The target was a multi-ubiquitin domain-containing protein.

Target sequence: MELEMSDTGRTEHTVQITIDGRPFQVEPGHHLTAAVLLELAGLDPSGYDLAEIRGQGEIVKFEDAEIVTVRPRKKFVSIRQVAPVA

Starting minibinder sequence: SLSEADREVIRQVRLPFRREGRNITVDYRDEDGDLQRLRFRGMSLIEVRQAAIAVALAAARERAAAQ

Modelled complex:
């Protein structure tokens, strides 16, 4: 007698993105905000903003709570929030 | 904390910037001497400088990792 619920929870679909030129494997979903991606890269979201490098050299900045759609080979950078210039 | 290669990348990100409507365009030369054109929408000049440096450094790191 085999009752099995093995078709859930075992599926891991990750894609490779880069953040600041370093590769990361991430699972797409509504849990991925800009803040989460910054933390994955080891950065404090209170001091950095996340941006995407899109085609044609376009750079798009996210708000920290904004959900970020990831696809294979998307490229992101962190932007240090500006401090006063001496 | 910055390597000499990182400092050179930062030196190559020099404004003048070009404002064209809502976009600011920044050009820089990459490690191969190729002109790279970045386009920033809805950012202040200070933010654009920081972002352009971040993009140039990320590209240099990816290139070094790929050999």
């Amino acid at each position: 007698m085999e009752l099995e619920m093995s078709d859930t929870g075992r599926t891991e679909h990750t894609v490779q993105i880069t953040i600041d030129g370093r590769p990361f494997q991430v699972e797409p979903g509504h849990h991925l905000t800009a803040a989460v991606l910054l933390e994955l890269a080891g950065l404090d979201p209170s001091g950095y903003d996340l941006a995407e490098i899109r085609g044609q050299g376009e750079i798009v900045k996210f708000e920290d709570a904004e959900i970020v759609t990831v696809r294979p080979r998307k490229k992101f950078v962190s932007i240090r929030q500006v401090a006063p210039v001496a | 904390s910055l390597s000499e290669a990182d400092r050179e990348v930062i030196r190559q990100v020099r404004l003048p910037f070009r404002r064209e409507g809502r976009n600011i365009t920044v050009d820089y030369r990459d490690e191969d001497g190729d002109l790279q054109r970045l386009r920033f929408r809805g950012m202040s000049l200070i933010e654009v400088r920081q972002a352009a440096i971040a993009v140039a450094l990320a590209a240099a790191r990816e290139r070094a990792a790929a050999q």

Nothing was measured in a laboratory: structures and outcomes alike were computed predictions.

The first mutant was Q12R/A59G, and its predicted binding was better than that of the starting design. Binder position 12 sat in the first helix and position 59 in the second. Neither made a lasting contact with the target before or after, so the contacts did not explain the gain. Both substitutions were kept.

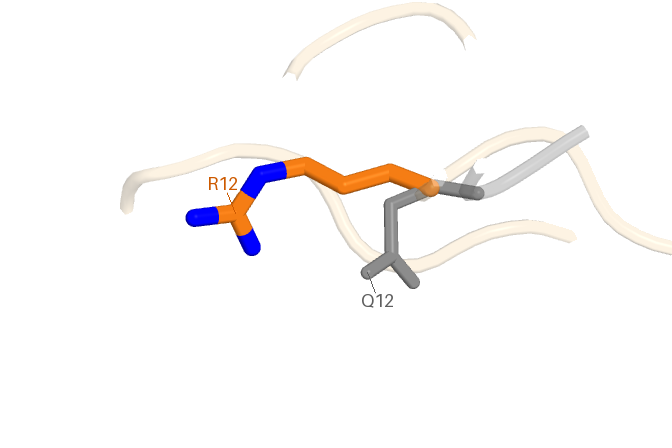
Q12R, with the old side chain gray and the new one orange; target residues, blue in close-ups, were too distant to draw here. Throughout, dashed lines are the polar contacts of just the one model drawn; the discussion ignores those that don't recur across predictions.

Computationally, the binder carrying A51L bound favorably compared with the best design so far. In the second helix, alanine had reached only target I79. Leucine touched both I59 and I79, and the neighboring binder Q50 also settled against I79. The longer hydrophobic side chain probably filled space between the two isoleucines. A51L was carried forward.

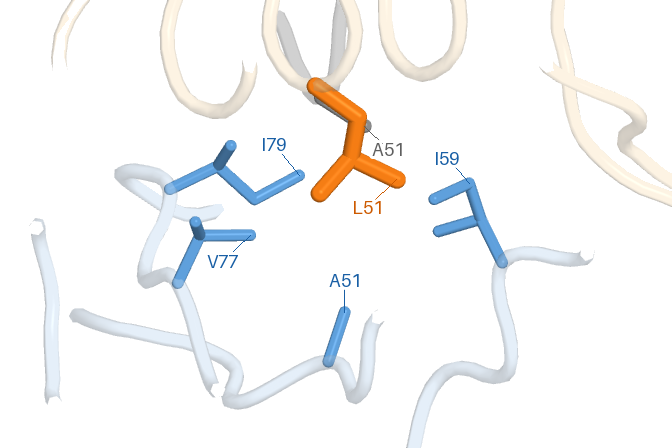
Binder A51L beside target A51, I59, V77 and I79.

After P16R/R39T, the modelled interface was plausibly more stable, and this mutant became the best design so far. Binder position 16, in the first strand, had no persistent target contact with either residue. In the third strand, threonine gave up the arginine's contacts with target Q56 but kept the backbone hydrogen bonds to target G57 and I59. Binder R61 also stopped resting on target G21. These losses did not explain the improvement, and neither substitution could be credited alone.

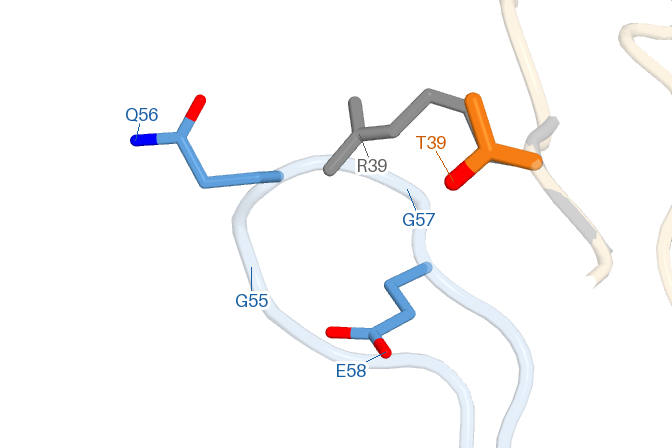
R39T beside target G55, Q56, G57 and E58.

Predicted binding after R37I/V55L was far worse than that of the best design so far. Binder R37, in the third strand, had only grazed target Q56 and G57, whereas V55, in the second helix, had nestled against target I53 and V77. The mutant could not be placed reliably on the target, so crowding by the larger leucine was only a guess. The pair was dropped.

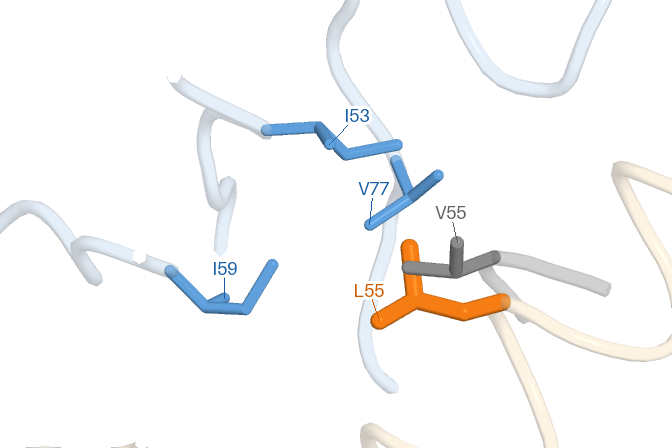
V55L with target I53, I59 and V77.

The binder carrying R37M/T39K was computed to bind comparably to the best design so far, and was not kept. Methionine brushed target Q56 and G57 as lightly as arginine had. Lysine added a hydrogen bond to the backbone of Q56 and preserved the pairing with target G57 and I59. That pairing used main-chain atoms, which probably left the side chain free to vary.

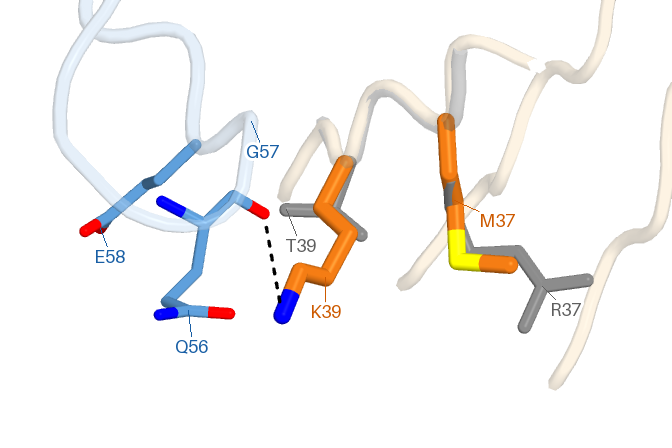
R37M/T39K beside target Q56, G57 and E58.

With L38T/F40W, the predicted interface was plausibly far less stable, and the mutant was set aside. Both original residues, in the third strand, had leaned on target I59. Tryptophan still did, but threonine met target G57 instead. Between them, binder T39 lost both backbone hydrogen bonds, while V55 left target V77. New contacts from binder Y28 to target G57 and from binder E31 to target I53 suggested a shifted pose. The original hydrophobic pair may have held the strand in register.

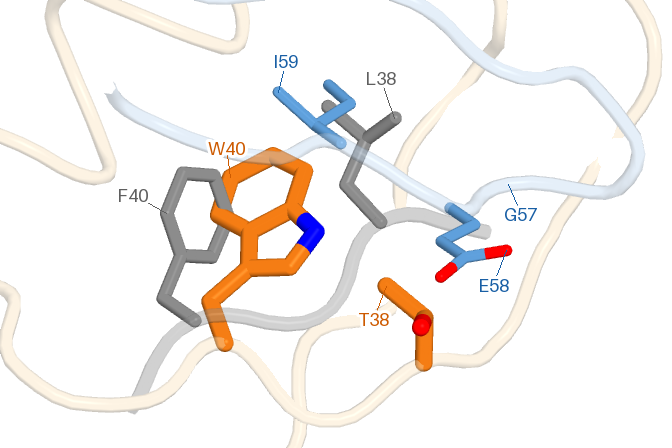
L38T/F40W with target G57, E58 and I59, the old binder overlaid on the new pose.

After A54L/A58M, binding was predicted to be far worse than that of the best design so far. These second-helix alanines had lain against target V77 and D20, respectively. Leucine hardly reached V77, and methionine turned to target I53 and V77. Binder R41 gained a salt bridge with target E58 and a backbone bond with I59, but binder L51, V55 and R61 lost contacts with target I59, V77 and D20, respectively. The added bulk probably displaced the helix, and the alanines stayed.

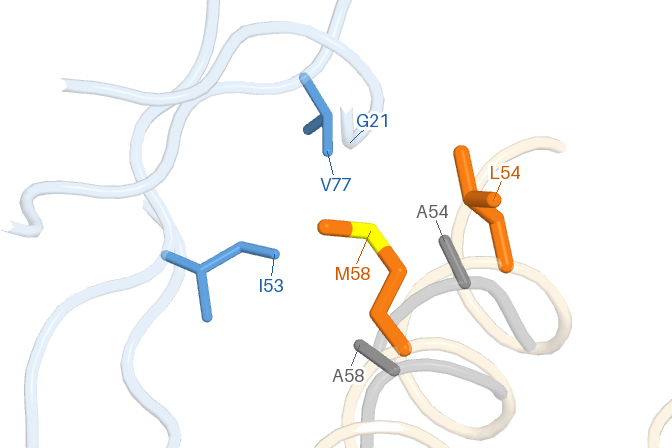
A54L/A58M with target G21, I53 and V77, the old binder overlaid on the new pose.

Computationally, the Q50G/R61M mutant bound very unfavorably compared with the best design so far, and was discarded. Glycine kept little of the glutamine's contact with target I79. Methionine lay against target G21 but could not replace the arginine's hydrogen bond to the backbone of target D20. Binder L51 also lost target I59. Thinner packing, the missing bond or glycine's tendency to loosen a helix could each have contributed.

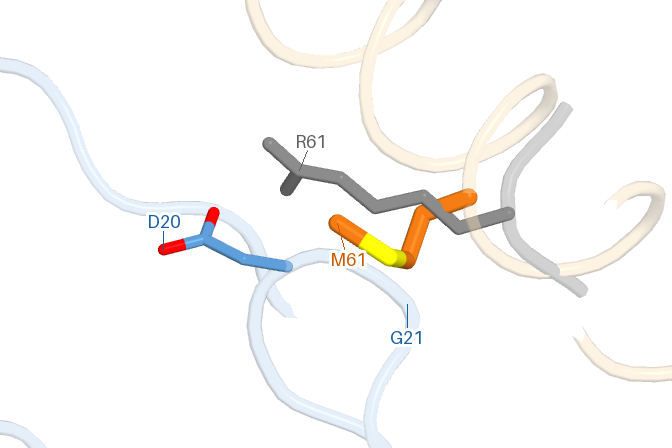
R61M beside target D20 and G21.

The modelled interface after L35R/T39R was plausibly as stable as before, and neither substitution was adopted. Binder position 35, in the third strand, made no lasting target contact either way. Arginine at 39 kept the strand pairing, bonded to the backbone of target Q56 and touched target E58. Its return at no evident cost again suggested a permissive position.

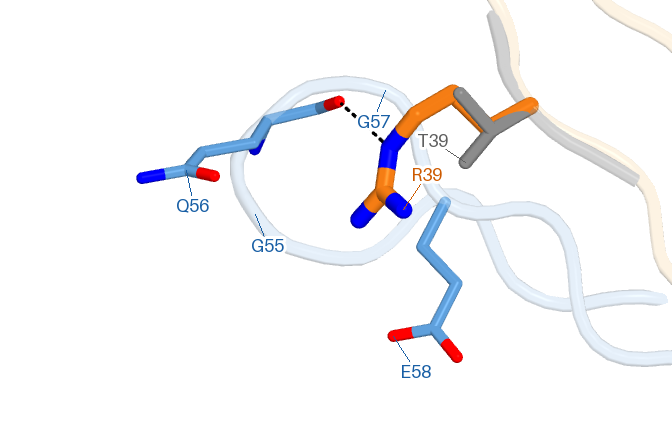
T39R beside target G55, Q56, G57 and E58.

Expected binding after V9I/A58E was far worse than that of the best design so far, which stayed unchanged. Binder position 9, in the first helix, remained out of steady contact. At 58, the alanine's fit against target D20 gave way to glancing contacts with target T18, G21, I53 and V77. Binder E62 lost its hydrogen bond to T18, V55 lost V77, and L51 moved from target I59 to target A51. Glutamate may have been too large, or repelled by the acidic D20, though it was not tested alone.

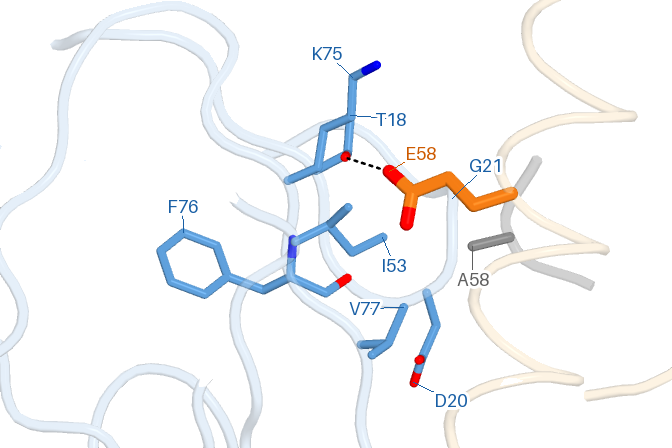
A58E among target residues including T18, D20, G21, I53 and V77.

In the computed comparison, the binder carrying A58H/E62D bound much less favorably than the best design so far. Histidine only skimmed target G21. Near the end of the second helix, binder E62 had hydrogen-bonded to target T18, rested on G21 and formed a salt bridge with K75; the shorter aspartate did none of this. Binder A54 and V55 lost target V77, and L51 lost target I59, although binder L38 and M43 gained contacts. Extra bulk at 58, shorter reach at 62, or both may have unseated the helix. Neither was kept.

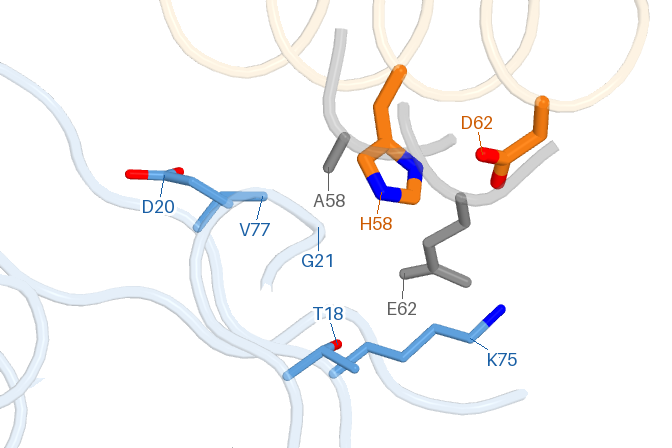
A58H/E62D with target T18, D20, G21, K75 and V77.

After E62I, the predicted interface was plausibly as stable as before. Isoleucine could form neither the hydrogen bond nor the salt bridge, yet it still lay against target T18, G21 and K75. Covering this patch therefore seemed to matter more than carrying a charge. The glutamate was retained.

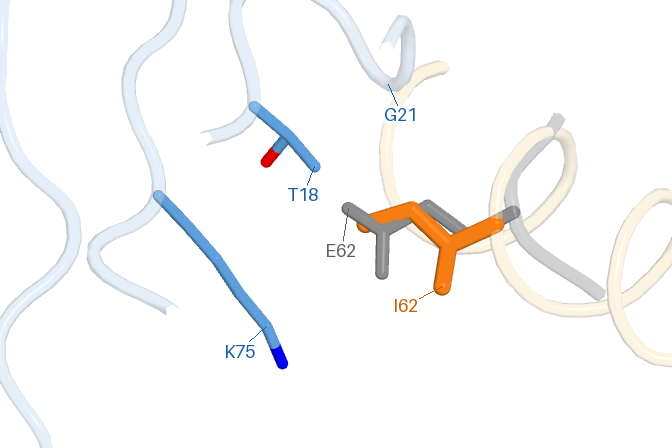
E62I beside target T18, G21 and K75.

Predicted binding after T39Y/Q50Y was on par with that of the best design so far, and the pair was not carried forward. Binder Y39 lay over target Q56 and G57 with its backbone bonds intact, and Y50 took over the contact with target I79. Both sites apparently had room for a ring. Binder M43 gained target K61 while L51 lost target I59, so losing that contact did not always bring a net penalty.

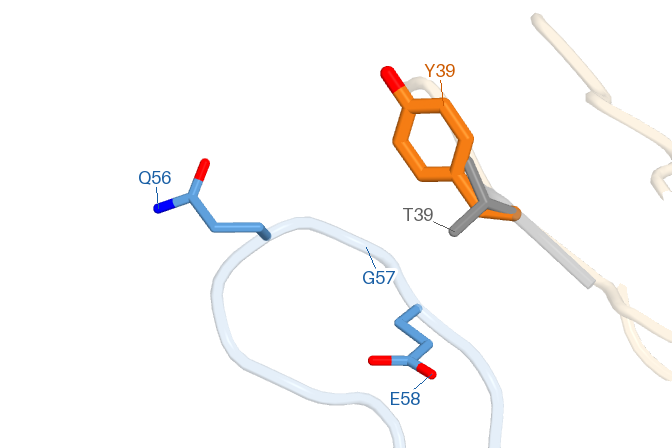
T39Y beside target Q56, G57 and E58.

Computationally, the binder carrying A54Y bound far less favorably than the best design so far, and was dropped. Alanine had fitted against target V77, whereas tyrosine found no stable partner. Binder V55 lost V77, and both A58 and R61 lost target D20. As with A54L/A58M, binder R41 picked up target E58 and I59 without making up the difference. This single substitution suggested that the helix needed a small residue at 54 to lie close.

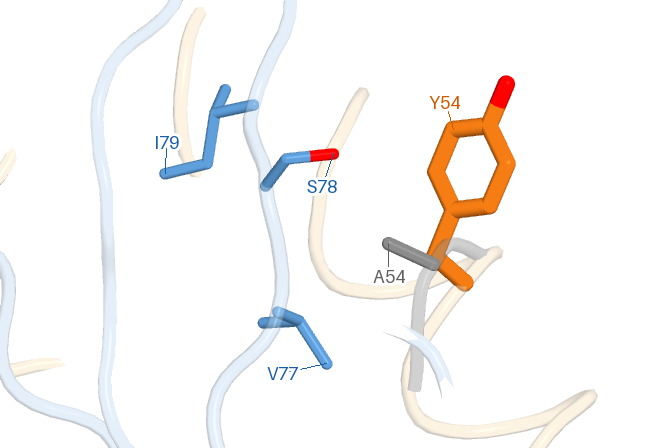
A54Y with target V77, S78 and I79.

The modelled interface after V55A was plausibly as stable as before, and valine stayed. Alanine kept target I53 but no longer reached V77. Meanwhile binder L38 gained target G57, and binder M43 gained target I59 and K61. These additions may have offset the smaller side chain.

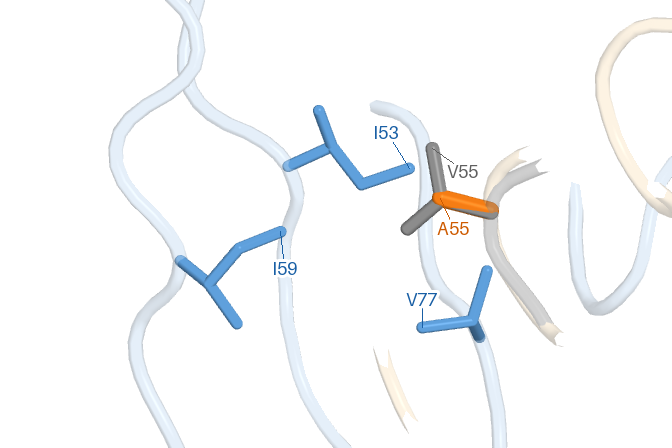
V55A beside target I53, I59 and V77.

Binding after E47Y/L51K was predicted to be far worse than that of the best design so far. In the second helix, binder E47 had formed a salt bridge with target K61, despite lying near the like-charged target D49, and L51 had spanned target I59 and I79. No dependable pose emerged, so there were no new contacts to read. Removing the salt bridge and putting a charge between two isoleucines were both possible causes. The mutant was set aside.

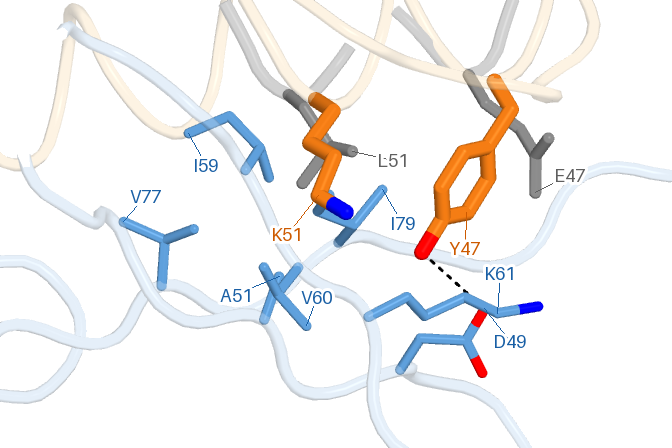
E47Y/L51K among target residues including D49, I59, K61 and I79.

The best design overall carried Q12R/P16R/R39T/A51L/A59G. It was predicted to bind far better than the starting design, with a confidently modelled interface.

Final sequence: SLSEADREVIRRVRLRFRREGRNITVDYRDEDGDLQRLTFRGMSLIEVRQLAIAVALAGARERAAAQ

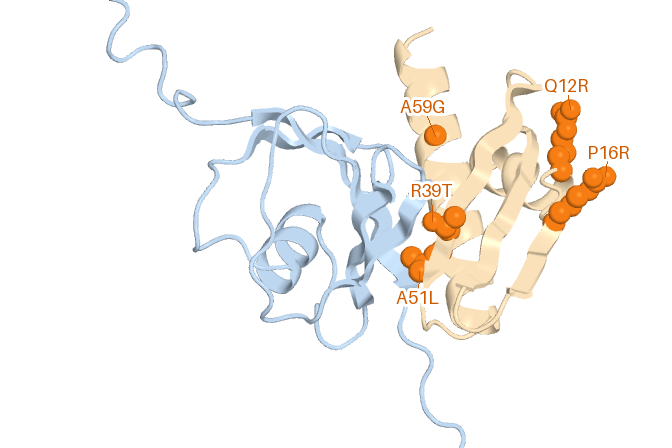
The final complex, with the target pale blue, the binder pale orange and the side chains that differed from the start as orange spheres.

Taken together, the predictions favored a binder that met this target with a strand and a helix. On the strand, they favored backbone pairing from binder position 39 to target G57 and I59, flanked by hydrophobic L38 and F40. Threonine, lysine, arginine and tyrosine all supported that pairing, whereas L38T/F40W broke it.

On the helix, they favored leucine at binder position 51, against target I59 and I79, and alanines at 54 and 58, facing target V77 and D20. Position 55 accepted valine or alanine, 50 glutamine or tyrosine, and 62 glutamate or isoleucine. Binder E47 and R61 supplied polar links to target K61 and D20, though neither was tested alone. The clearest thing to avoid was bulk at 54. On the weaker evidence of paired substitutions, the predictions also disfavored larger residues at 55 and 58, a charge at 51, glycine at 50 and a short aspartate at 62.